Shaping a minibinder against an LprI family protein

The target is a protein of the LprI lysozyme inhibitor family from Methylophaga, or possibly one domain of it. The site is a mostly helical surface that mixes charged and polar side chains with a few hydrophobic ones.

Target sequence: MSVRGLFIILLCVSTTVSARDDCHHSETTVAMNQCLEQAFDKAETSMQRYLSASLKRYENNDEVFNSIHSAQHAWQRYRKHHCESLYSIWIEGTIRGPLTWRCLITETQKRRHQLWDSYLRFMDNSKPVLPEPQRP

Starting minibinder, 80 residues: EEEEEEIEAEIERLVDKYLKAYLAAEDDDDDEEEQIKNLAQVILNAFFADNGFEFDFETEDEEVINLLEFIIDLIKERLQ

This is the structural model for those sequences.
Amino acid sequence: MSVRGLFIILLCVSTTVSARDDCHHSETTVAMNQCLEQAFDKAETSMQRYLSASLKRYENNDEVFNSIHSAQHAWQRYRKHHCESLYSIWIEGTIRGPLTWRCLITETQKRRHQLWDSYLRFMDNSKPVLPEPQRP
Amino acid sequence: EEEEEEIEAEIERLVDKYLKAYLAAEDDDDDEEEQIKNLAQVILNAFFADNGFEFDFETEDEEVINLLEFIIDLIKERLQ
Repeated sequence: MSVRGLFIILLCVSTTVSARDDCHHSETTVAMNQCLEQAFDKAETSMQRYLSASLKRYENNDEVFNSIHSAQHAWQRYRKHHCESLYSIWIEGTIRGPLTWRCLITETQKRRHQLWDSYLRFMDNSKPVLPEPQRP
Repeated sequence: EEEEEEIEAEIERLVDKYLKAYLAAEDDDDDEEEQIKNLAQVILNAFFADNGFEFDFETEDEEVINLLEFIIDLIKERLQ
């Protein structure tokens, strides 16, 4: 018995988790970048909604309240540097803008879900403070 | 007039509480302007939640924008 080697389609597809956006139909890079910027603004506003609810829930617990602020500050620095590194990889090319915007959107949507999972659920699985947000 | 003063006082208390917690965070060599805008939005959301509004604001109402700018100005004043 011999095992025939098939091409193992090793989808090391880097599962670059695609940001959720509706900008795939833009016809130019300029139009795509404008669409993605608006999608980022929406993602940021939505994440801030979950942050605000998290801080409000723990407003009378100084240790947790302060820790949420510290964690958010550190996360924002991480997002900035991580997505800037991707921008720097693409010294020239029209893909540089869209990749950077999608990095920002993806990381922001991930943080939104982390905030929900960490702070806005109840141990008894009752209705959370806010609905589970869509993952990127 | 009296209602407006009460609103401003409530916002000042929120600014003081949230800014104190923000400043207790380590490492302040980040983009301060962007951080101030983000903190102001969080404070505005807390104010609306305290007054029975939902946490999801997508309005471009002029009065909402003015309130956000008031919060930003208070934060900047406190940081001087």

All structures and outcomes here are computed, not measured. In each round, a script edits the best binder so far, called the template. The starting design has no reliably predicted position on the target.

Round 1. Would changing alanine 46 to valine, in the binder's second helix, disrupt binding?

Result: No, it enhances predicted binding, and the edit is kept. The binder now settles into a pose, with its Val46 grazing target Ser52. So light a touch does not fully explain the gain.

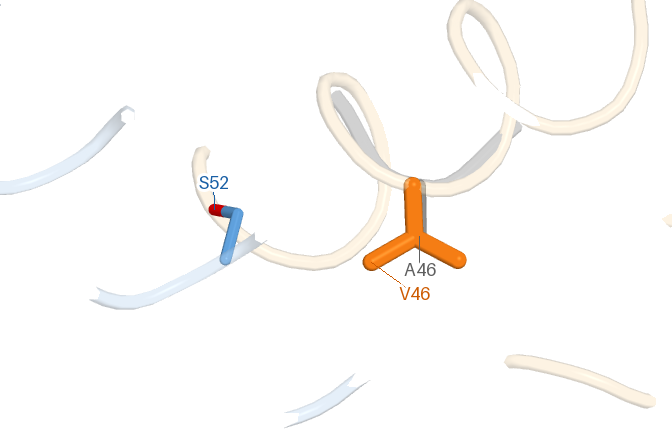
Alanine 46 to valine near target Ser52, with the binders overlaid, the old side chain gray, the new one orange and the target blue. Only one of the repeated predictions is pictured each time, with dashes for its possible hydrogen bonds; the text goes by what most predictions agree on, which may be fewer bonds.

Round 2. In the binder's first helix, Lys17 hydrogen-bonds to the backbone of target Glu59 and rests against Glu59 and Phe65, while Tyr22 skims target His69. What do lysine 17 to arginine and tyrosine 22 to aspartate do to the strength of the complex?

Result: They strengthen it greatly in the prediction, and both are kept. The pose shifts. Arg17 retains the backbone bond and adds a salt bridge to target Asp62, while Asp22 hydrogen-bonds to target His69 and His73. Binder Tyr18 also gains a hydrogen bond to target Glu59. Arginine pairs well with acids and aspartate with histidines, so either edit may be responsible.

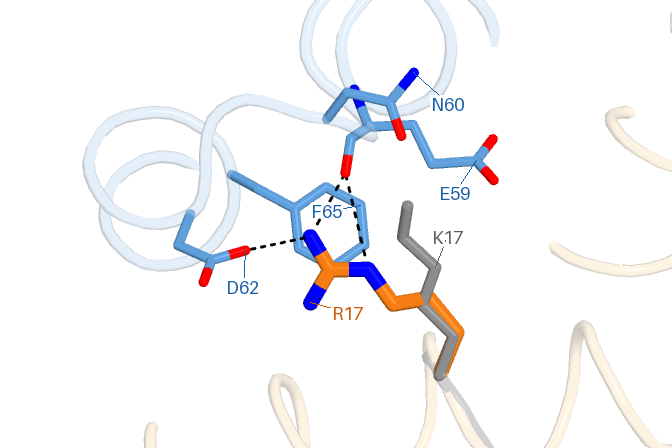
Lysine 17 to arginine, with target Glu59, Asn60, Asp62 and Phe65.

Round 3. Next to Arg17, binder Tyr18 lies against target Leu55, Glu59 and Phe65. Binder Gln41 meets target Gln48, and the binder's loop residue Phe55 covers target Arg49, Ser52 and Ala53. Would arginine 17 to proline, tyrosine 18 to threonine, glutamine 41 to histidine and phenylalanine 55 to leucine be a gain or a loss?

Result: A large predicted loss, so the template stands. No dependable pose remains. Proline probably distorts the first helix, and threonine cannot fill an aromatic ring's space.

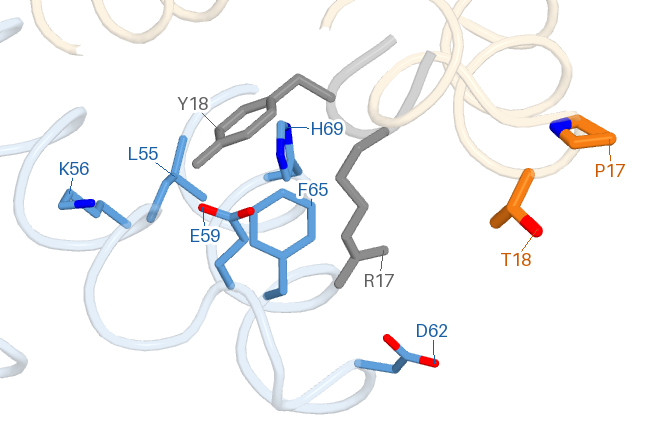
Tyrosine 18 to threonine and arginine 17 to proline, overlaid on the template's pose near target Leu55, Glu59, Asp62 and Phe65.

Round 4. Binder Asp27 forms a salt bridge with target Arg77, and binder Glu34 bonds to target Gln76 and Arg79, though close to the like-charged Glu44. Binder Asp22 and Phe55 sit as before. True or false: aspartate 22 to glutamate, aspartate 27 to asparagine, glutamate 34 to tryptophan and phenylalanine 55 to proline would cost some binding.

Result: True, much predicted binding is lost. Glu22 still bonds to both target histidines, but Pro55 loses contact and the salt bridges to target Arg77 and Arg79 vanish. Removing acids opposite those arginines is a likely cause.

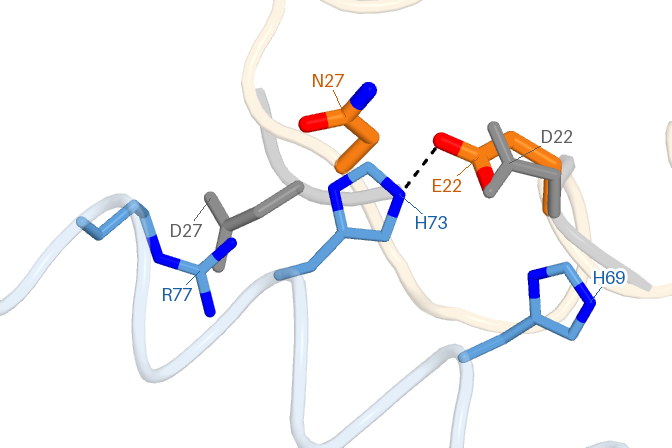
Aspartate 22 to glutamate and aspartate 27 to asparagine, with target His69, His73 and Arg77.

Round 5. Binder Ala25 nestles against target His69, Ser70 and His73. On the binder's second helix, Gln41 touches target Gln48, and Val42 touches target Leu51 and Ser52. Where does a variant with alanine 25 to serine, glutamine 41 to glutamate and valine 42 to alanine stand?

Result: Far behind the template in predicted binding, with no settled pose. A more polar residue at 25 or a smaller one at 42 may spoil close packing, though the new charge could matter too.

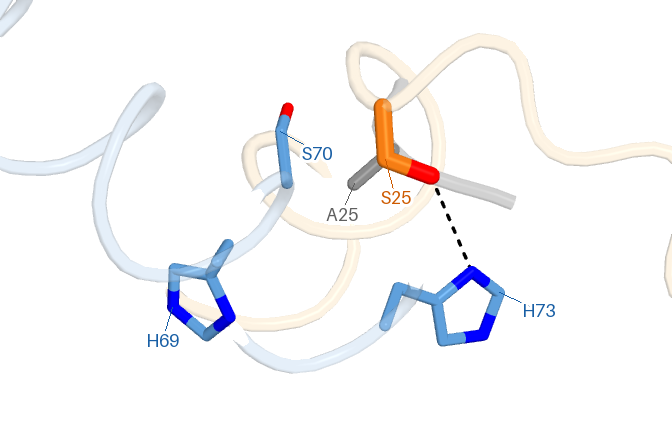
Alanine 25 to serine, with target His69, Ser70 and His73.

Round 6. Binder Arg17 holds target Glu59, Asp62 and Phe65, and binder Asp22 holds the histidines. Would arginine 17 to asparagine and aspartate 22 to serine disrupt binding?

Result: Yes, predicted binding is badly disrupted. Asn17 makes no lasting contact, and Ser22 only brushes the target histidines. These shorter, neutral side chains seem unable to engage their partners.

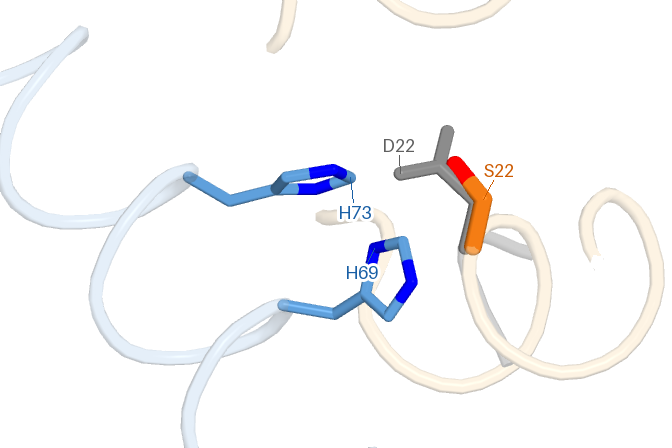
Aspartate 22 to serine, with target His69 and His73.

Round 7. Binder Tyr18 sits on target Leu55, Glu59 and Phe65, and Ala49, in the binder's second helix, leans on target Lys56. What do tyrosine 18 to arginine and alanine 49 to glycine do to the complex?

Result: They weaken it sharply in the prediction, leaving its arrangement uncertain. Arginine brings charge to a partly hydrophobic patch and glycine tends to loosen helices, so either could be at fault.

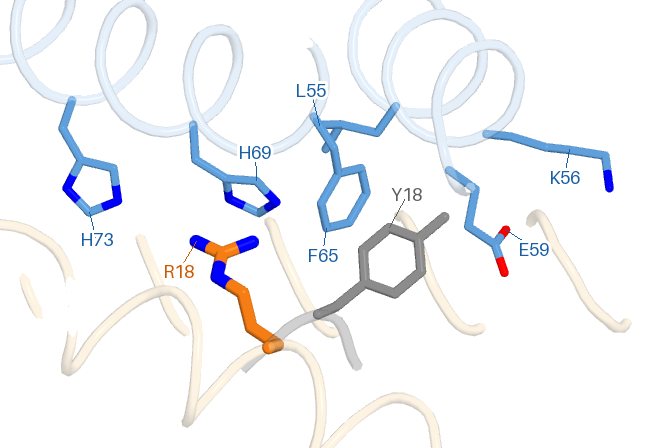
Tyrosine 18 to arginine, overlaid on the template's pose near target Leu55, Lys56, Glu59 and Phe65.

Round 8. Glu58, in a binder loop, has no consistent partner on the target. Would glutamate 58 to aspartate be a gain or a loss?

Result: Neither one. Predicted binding is about the same, and the template keeps glutamate. Asp58 preserves the charge and also finds no regular partner, which probably explains the tie.

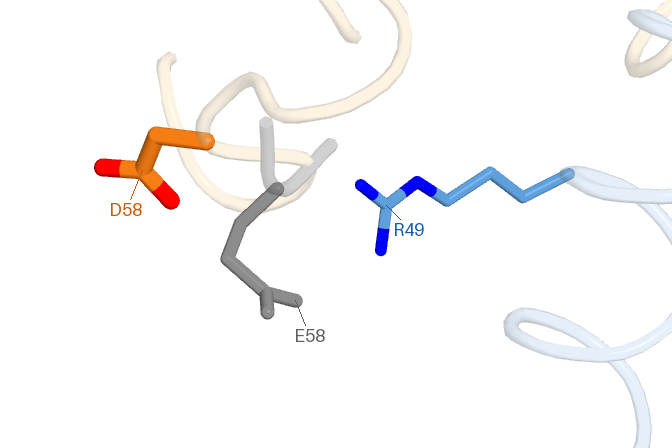
Glutamate 58 to aspartate, with target Arg49.

Round 9. Binder Arg17 and Tyr18 both bond to target Glu59, while Asp30, in a binder loop, bonds to target His73 and Arg77. True or false: arginine 17 to lysine, tyrosine 18 to phenylalanine and aspartate 30 to glutamate would cost some binding.

Result: True, predicted binding falls steeply, and the binder cannot be placed with confidence. The edits look conservative, but phenylalanine lacks tyrosine's hydrogen-bonding hydroxyl and the others alter the reach of a charge. Exact geometry may matter here.

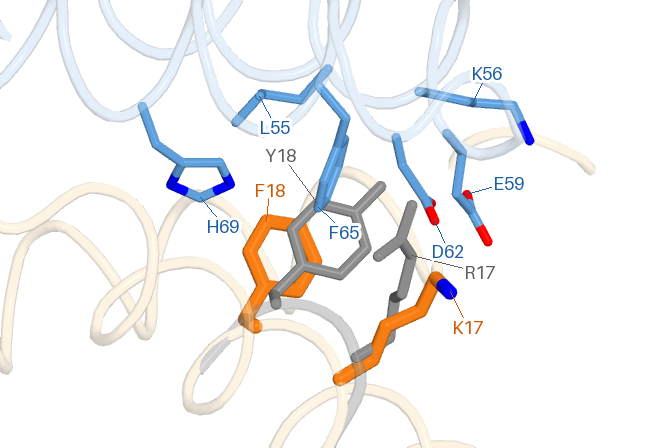
Tyrosine 18 to phenylalanine and arginine 17 to lysine, overlaid on the template's pose near target Leu55, Glu59, Asp62 and Phe65.

Round 10. Binder Asp30 pairs with target His73 and Arg77, and binder Val46 lightly touches target Ser52, Lys56 and Glu59. Where do aspartate 30 to tyrosine and valine 46 to tyrosine leave the design?

Result: Far behind the template in modelled binding. Tyr46 hydrogen-bonds to those same target neighbours, but the pose shifts, Tyr30 finds no partner, and binder Tyr18 and Glu34 lose their hydrogen bonds. The new contacts apparently fail to repay those lost.

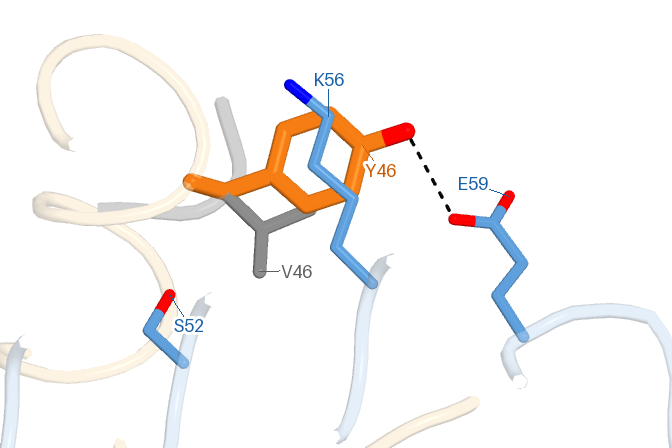
Valine 46 to tyrosine, with target Ser52, Lys56 and Glu59.

Round 11. Ala21, in the binder's first helix, tucks against target Phe65 and His69, and Asn45, in its second, hydrogen-bonds to target Ser52. Would alanine 21 to tryptophan and asparagine 45 to glutamine disrupt binding?

Result: Yes, severely in the prediction, and no clear pose emerges. Tryptophan is probably too bulky for the space alanine occupies, although its effect is not tested alone.

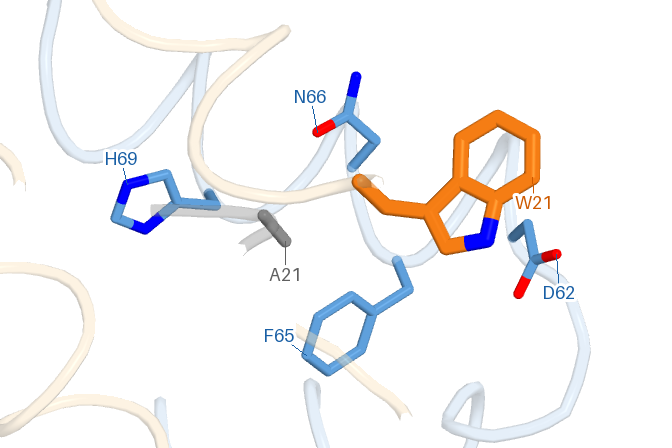
Alanine 21 to tryptophan, with target Asp62, Phe65, Asn66 and His69.

Round 12. The binder's loop residues Glu26 and Phe55 touch target His73 and the Arg49 patch, respectively. Its Asp50 forms a salt bridge with target Lys56, and its third-helix Glu63 has no steady partner. What do glutamate 26 to alanine, aspartate 50 to asparagine, phenylalanine 55 to tyrosine and glutamate 63 to glutamine do to the complex?

Result: They strengthen it in the prediction, and all four join the template. Asn50 hydrogen-bonds to target Lys56, Ala26 grazes target His73, and neither Tyr55 nor Gln63 holds a contact. Binder Gln35 gains a hydrogen bond to target His73, and binder Phe57 settles onto target Thr45 and Arg49. These contacts may help, as may trimming the charge of a very acidic binder.

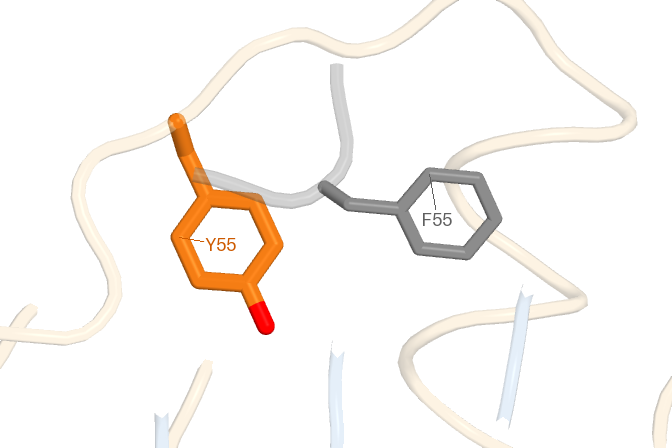
Phenylalanine 55 to tyrosine, with the binders overlaid and no target residue near enough to draw.

Round 13. Binder Arg17 and Asp22 keep their partners, and binder Glu58 now pairs with target Lys42. Would arginine 17 to lysine, aspartate 22 to lysine and glutamate 58 to asparagine be a gain or a loss?

Result: A predicted loss, and the edits are dropped. Lys17 reproduces arginine's bonds, but Lys22 merely skims target His69, and Asn58 gives up the salt bridge. The cost therefore seems to lie at 22 or 58.

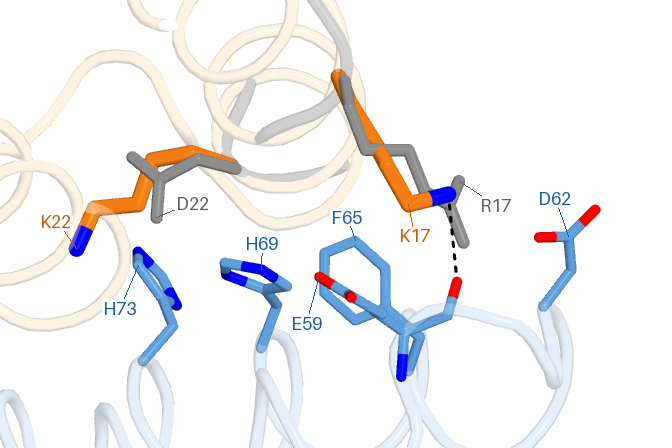
Arginine 17 to lysine and aspartate 22 to lysine, with target Glu59, Asp62, Phe65, His69 and His73.

Round 14. Binder Asp30, Val46 and Asn50 meet target Arg77, Ser52 and Lys56, respectively. True or false: aspartate 30 to asparagine, valine 46 to glutamate and asparagine 50 to serine would cost some binding.

Result: True, the predicted loss is large. Asn30 forfeits its salt bridge and Ser50 its hydrogen bond. Glu46 pairs with target Lys56 but sits near the like-charged Glu59. The pose shifts, breaking the bonds from binder Arg17 to target Asp62 and binder Tyr18 to target Glu59, which likely adds to the damage.

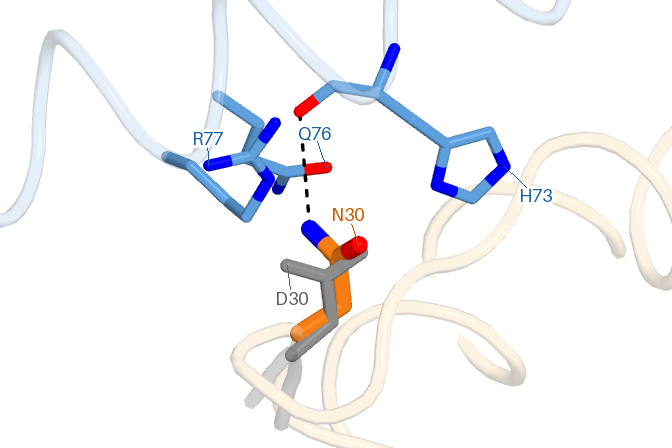
Aspartate 30 to asparagine, with the binders overlaid near target His73, Gln76 and Arg77.

Round 15. Binder Arg17, Ala21 and Asp22 line the target from Glu59 to His73. Where does a variant with arginine 17 to glutamate, alanine 21 to valine and aspartate 22 to serine stand?

Result: Far behind the template in predicted binding. Val21 fits against target Phe65, Asn66 and His69, but Ser22 bonds only to target His73, and Glu17 hardly makes contact. Repulsion from target Glu59 and Asp62 is a plausible contributor.

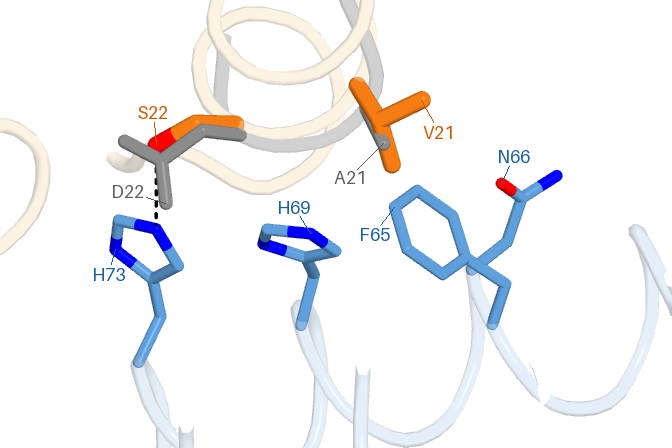
Alanine 21 to valine and aspartate 22 to serine, with target Phe65, Asn66, His69 and His73.

Round 16. Binder Gln41 rests on target Gln48, binder Asn45 bonds to target Ser52, and Asp73, in the binder's third helix, has no regular contact. Would glutamine 41 to threonine, asparagine 45 to methionine and aspartate 73 to glutamate disrupt binding?

Result: No, they enhance predicted binding, and all three are kept. Thr41 stays on target Gln48, Glu73 remains unengaged, and Met45 stretches across target Gln48, Arg49 and Ser52. Trading a hydrogen bond for methionine's broader packing may explain the gain, though no variant isolates it.

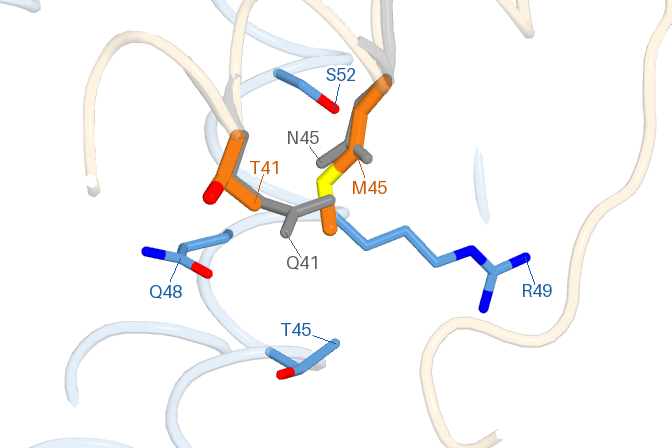
Asparagine 45 to methionine and glutamine 41 to threonine, with target Thr45, Gln48, Arg49 and Ser52.

This template is the best design overall, with a confidently modelled interface and far better predicted binding than the start.

Final sequence: EEEEEEIEAEIERLVDRYLKADLAAADDDDDEEEQIKNLATVILMVFFANNGFEYDFETEDEQVINLLEFIIELIKERLQ

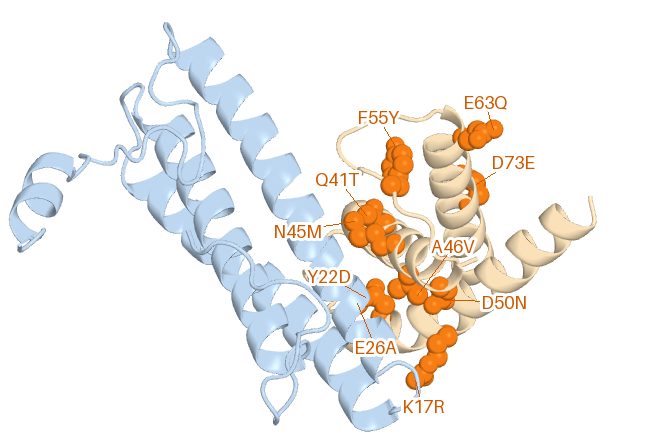
The whole final complex, with the target pale blue, the binder pale orange and side chains that differ from the start as orange spheres.

Since most edits come in groups, this target's preferences are inferred. On the binder's first helix, the predictions favor arginine at 17 for target Glu59 and Asp62, and tyrosine at 18 to cover target Leu55 and Phe65 while bonding to Glu59. They also favor small alanines at 21 and 25, and aspartate at 22 for target His69 and His73.

Further along, they favor binder acids at 27 and 30 facing target Arg77, with polar side chains at 34, 35 and 50 for target Gln76, His73 and Lys56. Valines at 42 and 46 and methionine at 45 supply nonpolar packing around target Ser52. The predictions disfavor proline or an acid at 17, serine or lysine at 22, bulky rings at 21 or 46, and new contacts that come at the expense of the bond from binder Tyr18 to target Glu59.